User: The target is a thioesterase superfamily protein from Sphingobacteriaceae: MNIDSYHYKTNIPIRFGDLNAFGVVNNDVFLTYFEMAHSGYWRQIVNWKSVSKGIIIQNAEINYKKPVRFNDELFAYVKISNLRNCSFEVDYILTILHAGEEDVCTTGKTVCVFFNYNTNKPERIPAIERQKMIDFEALVY

The starting nanobody is: EVQLVESGGGLVQTGDSLRLSCAASGSVIGSNTNAWFRQAPGKQRELVARVERSDSIEYADFAKVRFTISRDTAKQTVYLQMSSLRPEDTAVYYCAVIGLNTPYWGQGTQVTVSS

The predicted pose of the binder on its target:
């Protein structure tokens, strides 16, 4: 994983309800963290506002490297790694900031499909929003 | 706020070379992804080349053989050396600095390649 190729970073708020009895974030919560981070990307970089169309996750991979605890300062890096007509892949690196150094604690990937909730069908990513992703990621196309 | 100023564009003939420069007003070259994009009339803006903080470089297919991206962190300048220019290279060329969460764009420099 090359964190230097990531251009989007956001803080992830750890919630008390995310923890198990040992004070460690439950594994299933990390998909929620991915969705929080990608939602931030989608709003801030793409400026998406529709409620009738959006993104559906088709597949997810999560690699747990280090436990995360309530007092950890957690960040997420988000990258669009494979942009197709109706779908794209999103890569994630989560880090914990400790003593001024960021340590990778989780990595992952989602396969996302642009979807019309009124027709229940995938759709082409609109040209303007697609261009915003290409520009921000500096994608070779 | 960072400002990017492109220079080196102009009217040239098929087969000519040009060197584009992009000077940054702040310390942003080398510490971010630096890129060149181009936009021909009636077309969407497309990546020409990028160099990441790691010095990893990627080129669009049309640029791989004929164009070279480089940067000078001491001068805070990124370059695009273009050779064997063709009429289809006619476009406005934009410098970009892609920082965390915030991209910066230059105003562009026109390159026109005549037959």
């Amino acid at each position: 994983m090359n964190i230097d190729s990531y251009h989007y970073k956001t803080n992830i708020p750890i919630r008390f309800g995310d923890l198990n009895a040992f004070g460690v974030v439950n594994n299933d919560v990390f998909l929620t963290y991915f969705e929080m981070a990608h939602s931030g990307y989608w709003r801030q970089i793409v400026n998406w506002k529709s409620v009738s169309k959006g993104i559906i996750i088709q597949n997810a991979e999560i690699n747990y490297k280090k436990p995360v605890r309530f007092n950890d300062e957690l960040f997420a890096y988000v990258k669009i790694s494979n942009l197709r007509n109706c779908s794209f892949e999103v890569d994630y690196i989560l880090t914990i900031l400790h003593a001024g150094e960021e340590d990778v604690c989780t990595t992952g990937k989602t396969v996302c499909v642009f979807f019309n909730y009124n027709t229940n069908k995938p759709e082409r990513i609109p040209a303007i929003e697609r261009q915003k992703m290409i520009d921000f990621e500096a994608l070779v196309y | 706020e960072v400002q990017l100023v492109e220079s080196g564009g102009g009217l040239v003939q098929t087969g000519d070379s040009l060197r584009l420069s992009c000077a940054a007003s702040g310390s942003v070259i080398g510490s971010n992804t630096n890129a060149w994009f181009r936009q021909a009339p009636g077309k969407q803006r497309e990546l020409v080349a990028r160099v990441e903080r790691s010095d990893s470089i990627e080129y669009a297919d049309f640029a791989k053989v004929r164009f070279t991206i480089s940067r000078d962190t001491a001068k805070q300048t990124v370059y695009l050396q273009m050779s064997s220019l063709r009429p289809e290279d006619t476009a406005v060329y934009y410098c970009a600095v892609i920082g965390l969460n915030t991209p910066y764009w230059g105003q562009g420099t026109q390159v026109t390649v005549s037959s």

Where does it sit?

Expert: Its CDR loops meet the target's N-terminal stretch, D4 to K9, while its framework and parts of CDR2 and CDR3 cover target Q131 to V140. Numbering is sequential along each chain, not an antibody scheme. The structures are computed, so every effect on binding is a prediction rather than a measurement.

User: What does the first trial, P103A in the binder, do?

Expert: It is expected to help greatly, and becomes the running best. In CDR3, P103 rests against target F136, whereas alanine has no steady target contact. A lost contact doesn't explain the gain; perhaps removing proline's rigid ring lets the loop settle better.

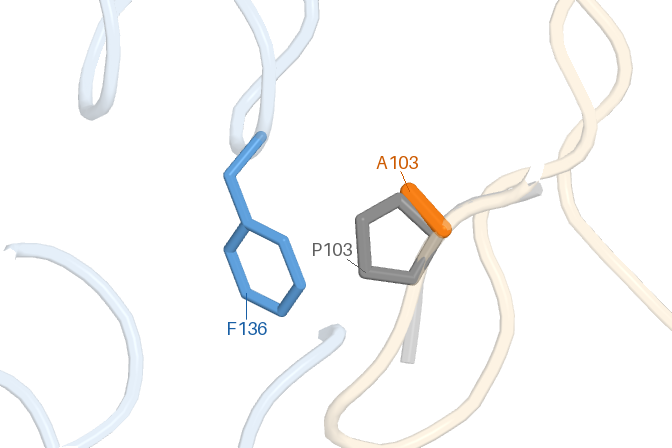
P103A is shown by target F136, with the old side chain gray, the new one orange and the target blue. Only one of the repeated predictions is pictured each time, with dashes for its possible hydrogen bonds; a bond that most other predictions lack is treated as absent in the text.

User: And R53F, in CDR2?

Expert: This is expected to hurt badly, so R53 stays. The arginine lies against target D4 and forms a salt bridge with it; with phenylalanine, the binder cannot be placed reliably. That acidic spot probably favors a positive partner.

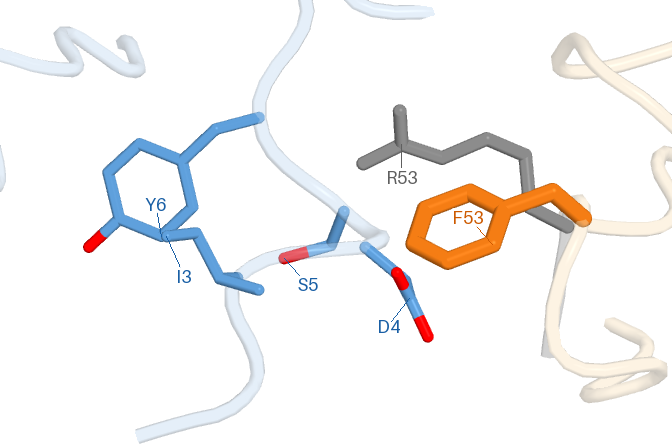
R53F is laid onto the earlier pose, beside target I3, D4, S5 and Y6.

User: What about Y59F?

Expert: Little change is expected, and the running best stands. Either ring at this CDR2 position only grazes target V140, so the hydroxyl seems to add little.

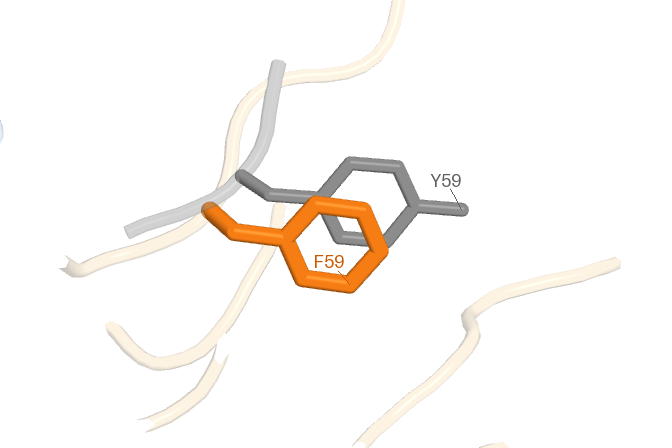
Y59F is shown with no target residue near enough to draw.

User: How does S54V fare?

Expert: It is predicted to be neutral and isn't kept. In CDR2, serine skims target N2 and D4. Valine settles against D4, but binder R53 loses its own packing there, so the two effects may cancel.

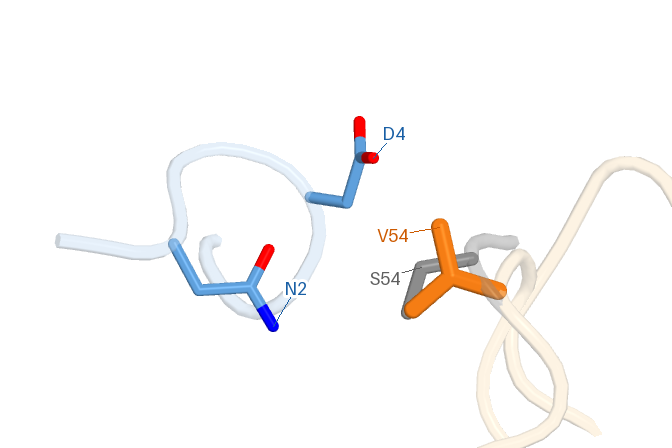
S54V is shown with target N2 and D4.

User: What happens with R50F?

Expert: It is expected to hurt severely and is dropped. R50, in CDR2, leans on target A138 and hydrogen-bonds to its backbone, while the variant has no dependable pose. Phenylalanine cannot donate that bond, which may be the reason.

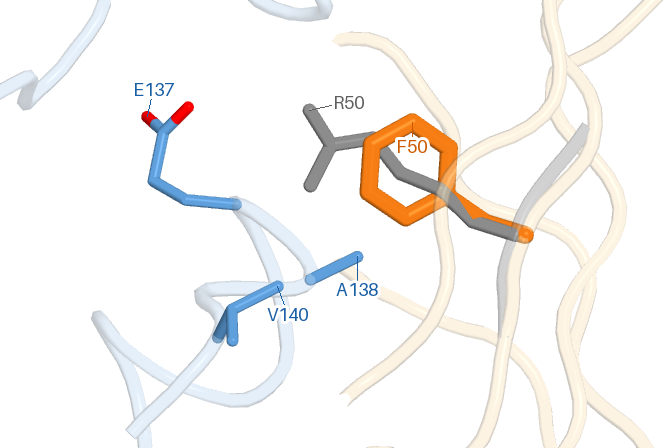
R50F is overlaid on the earlier pose, near target E137, A138 and V140.

User: And E52G?

Expert: It should make little difference, so E52 remains. Glycine gives up this CDR2 residue's contact with target S5, while binder R53 gains hydrogen bonds to the backbone of target I3, D4 and Y6. Those plausibly offset the loss.

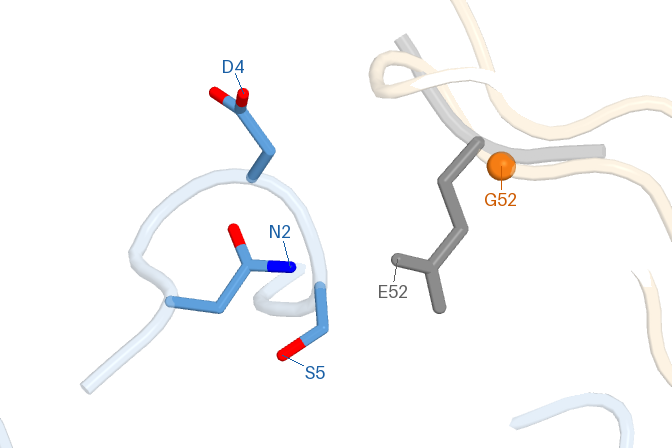
E52G is shown with target N2, D4 and S5.

User: What does T102W do in CDR3?

Expert: This mutation is expected to help, and joins P103A in the running best. Tryptophan, like threonine, only brushes target F136, but binder L100 now reaches target Y77. The benefit may be indirect, with the bulky ring shifting the loop.

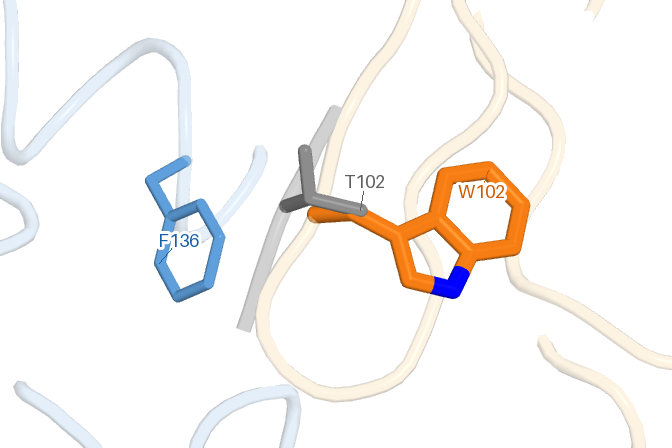
T102W is shown beside target F136.

User: How about D55G/A103Q?

Expert: The pair is expected to help, and both are carried forward. Binder position 55, in CDR2, has no stable target contact before or after. Q103 lies against target F136, which alanine hardly reaches. Glutamine may supply packing without proline's constraint, and glycine may ease a turn, but neither can be credited separately.

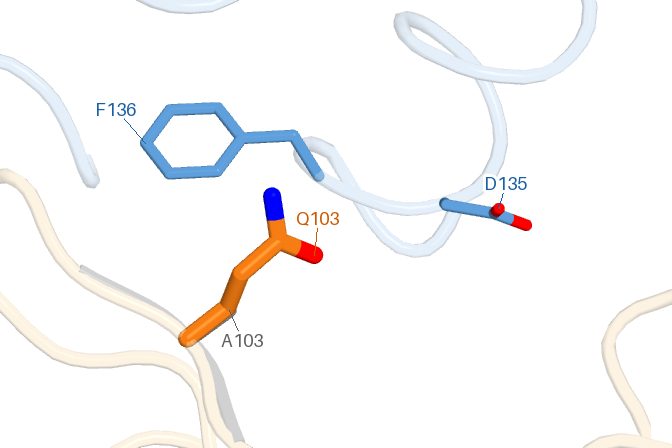
A103Q is shown with target D135 and F136.

User: And R50H/L100A?

Expert: Together they are expected to hurt greatly, and neither is kept. In the running best, R50 bonds to the backbone of target A138, and L100, in CDR3, nestles among target H7, Y8, K9 and Y77. The variant's placement is uncertain. Both side chains get shorter, and either loss could be responsible.

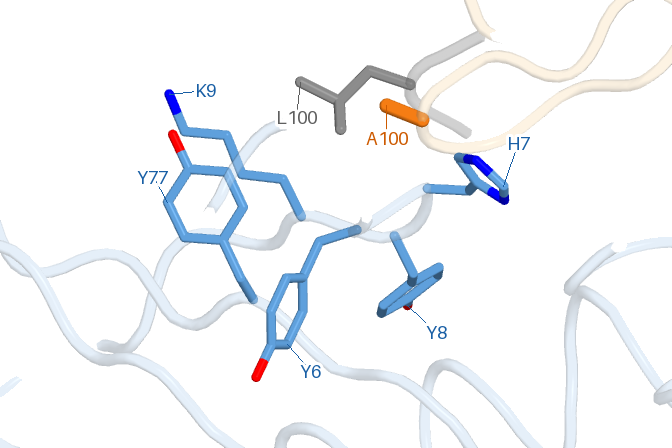
L100A is laid onto the earlier pose, with target Y6, H7, Y8, K9 and Y77.

User: What about E58Q/L100A?

Expert: That is expected to hurt, so the running best holds. Binder position 58, in CDR2, only skims target V140 either way. Alanine reduces leucine's packing to a faint touch on target H7, and binder Q103 loses its packing against target F136. The missing hydrophobic bulk is the likelier cause, though the trial doesn't isolate it.

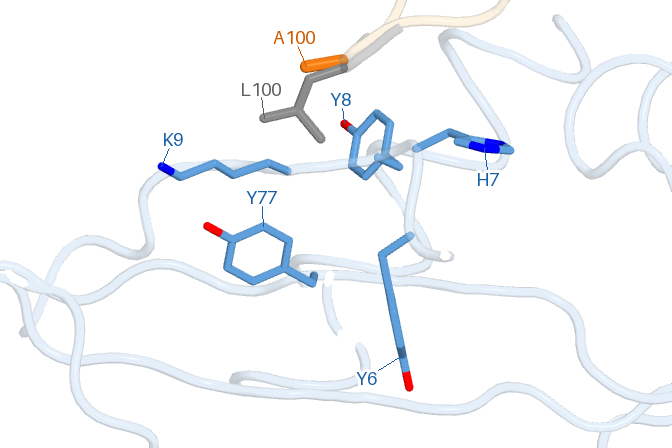
L100A is shown with target Y6, H7, Y8, K9 and Y77.

User: How does S54D compare?

Expert: It is expected to hurt sharply and is discarded. In the running best, S54 sits against target D4; aspartate instead hydrogen-bonds to target N2. Since uncharged valine is tolerated here, repulsion from the negative D4 is a reasonable inference.

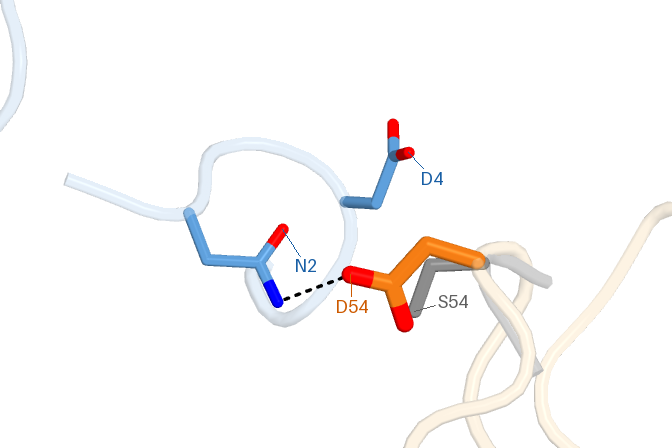
S54D is shown beside target N2 and D4.

User: And N101Q, in CDR3?

Expert: This is expected to hurt a great deal, so N101 stays. Both residues make a backbone-to-backbone hydrogen bond with target H7, rest on Y8 and bond to the backbone of K9. Glutamine adds packing against K9, while binder L100 loses target Y77. The extra methylene may disturb the loop's fit, but the contacts don't fully explain so large a drop.

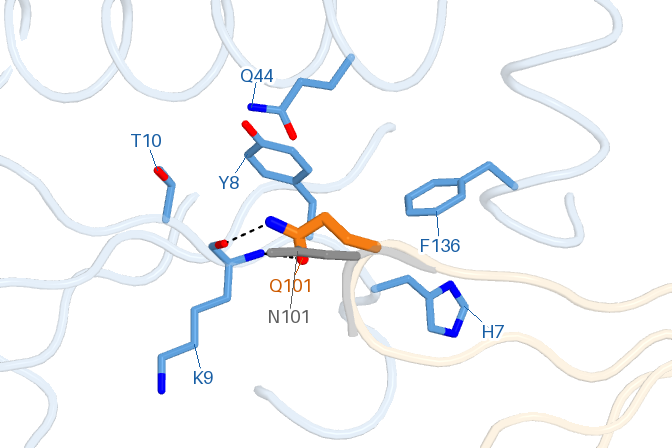
N101Q is shown with target H7, Y8, K9, T10, Q44 and F136.

User: What does L100I do?

Expert: No real change is expected, and leucine is retained. Isoleucine keeps the contacts with target H7 and K9 but not Y8 and Y77, suggesting that hydrophobic bulk against the first two is enough.

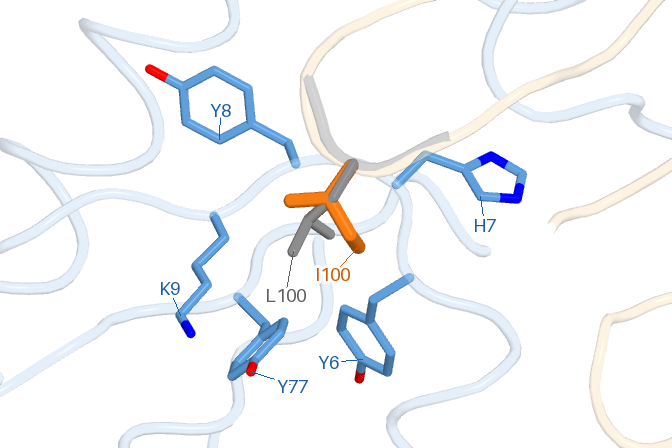
L100I is shown among target Y6, H7, Y8, K9 and Y77.

User: What about T33D, in CDR1?

Expert: It is expected to hurt heavily and isn't adopted. Threonine touches target H7 and hydrogen-bonds to it. With aspartate, the binder takes a different pose, where that residue just grazes target R43. A charged group probably fits the original spot poorly.

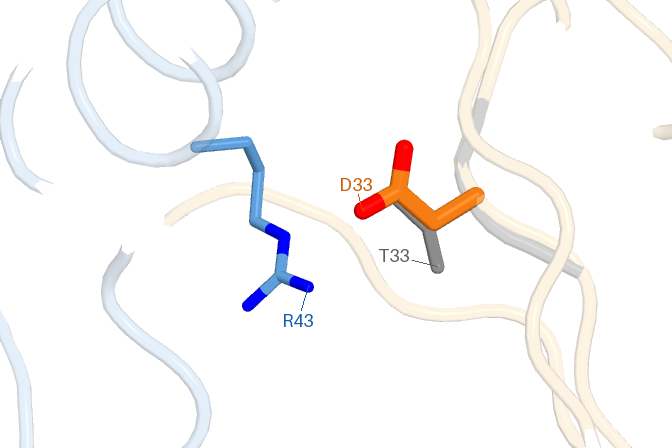
T33D is shown near target R43, with the old binder laid onto the new pose.

User: And Y59L?

Expert: Predicted binding stays about level, so Y59 remains. Leucine, like tyrosine, scarcely meets target V140. As with phenylalanine, this suggests a peripheral position.

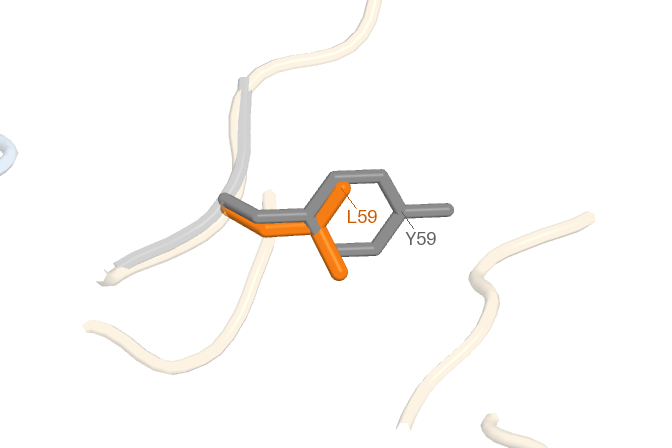
Y59L is shown with no target residue in drawing range.

User: Which design comes out best overall?

Expert: The one carrying D55G/T102W/P103Q, with a confidently modelled interface and far better predicted binding than the start: EVQLVESGGGLVQTGDSLRLSCAASGSVIGSNTNAWFRQAPGKQRELVARVERSGSIEYADFAKVRFTISRDTAKQTVYLQMSSLRPEDTAVYYCAVIGLNWQYWGQGTQVTVSS

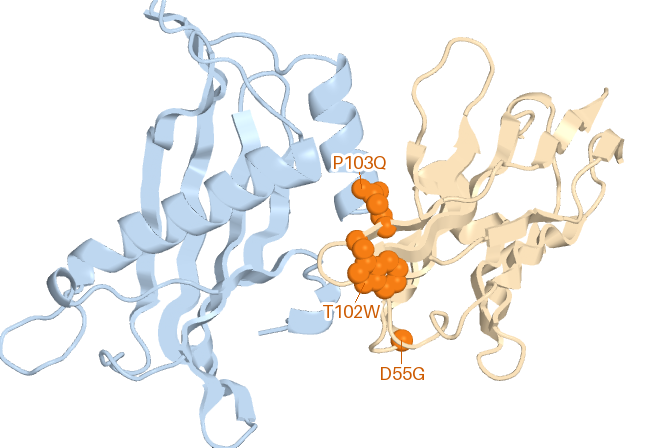
The whole complex is shown with the target pale blue, the binder pale orange and side chains that differ from the start as orange spheres.

User: What does this target want from a binder?

Expert: Along the target's N-terminal stretch, the predictions favor small, polar T33 at target H7, positive R53 at target D4, and leucine or isoleucine at binder position 100 against target H7 and K9. Binder N101 pairs with that strand and is preferred to the longer glutamine.

At the C-terminal stretch, they favor R50 donating a hydrogen bond to the backbone of target A138. Framework F37, L47 and W105 provide packing, and R45 a salt bridge to target D135, though no trial varies them. Near target F136, the binder does best with W102 and with Q103, the latter introduced together with G55.

The predictions argue against proline at binder position 103, aspartate at 33 or 54, phenylalanine in place of either CDR2 arginine, and probably alanine at 100.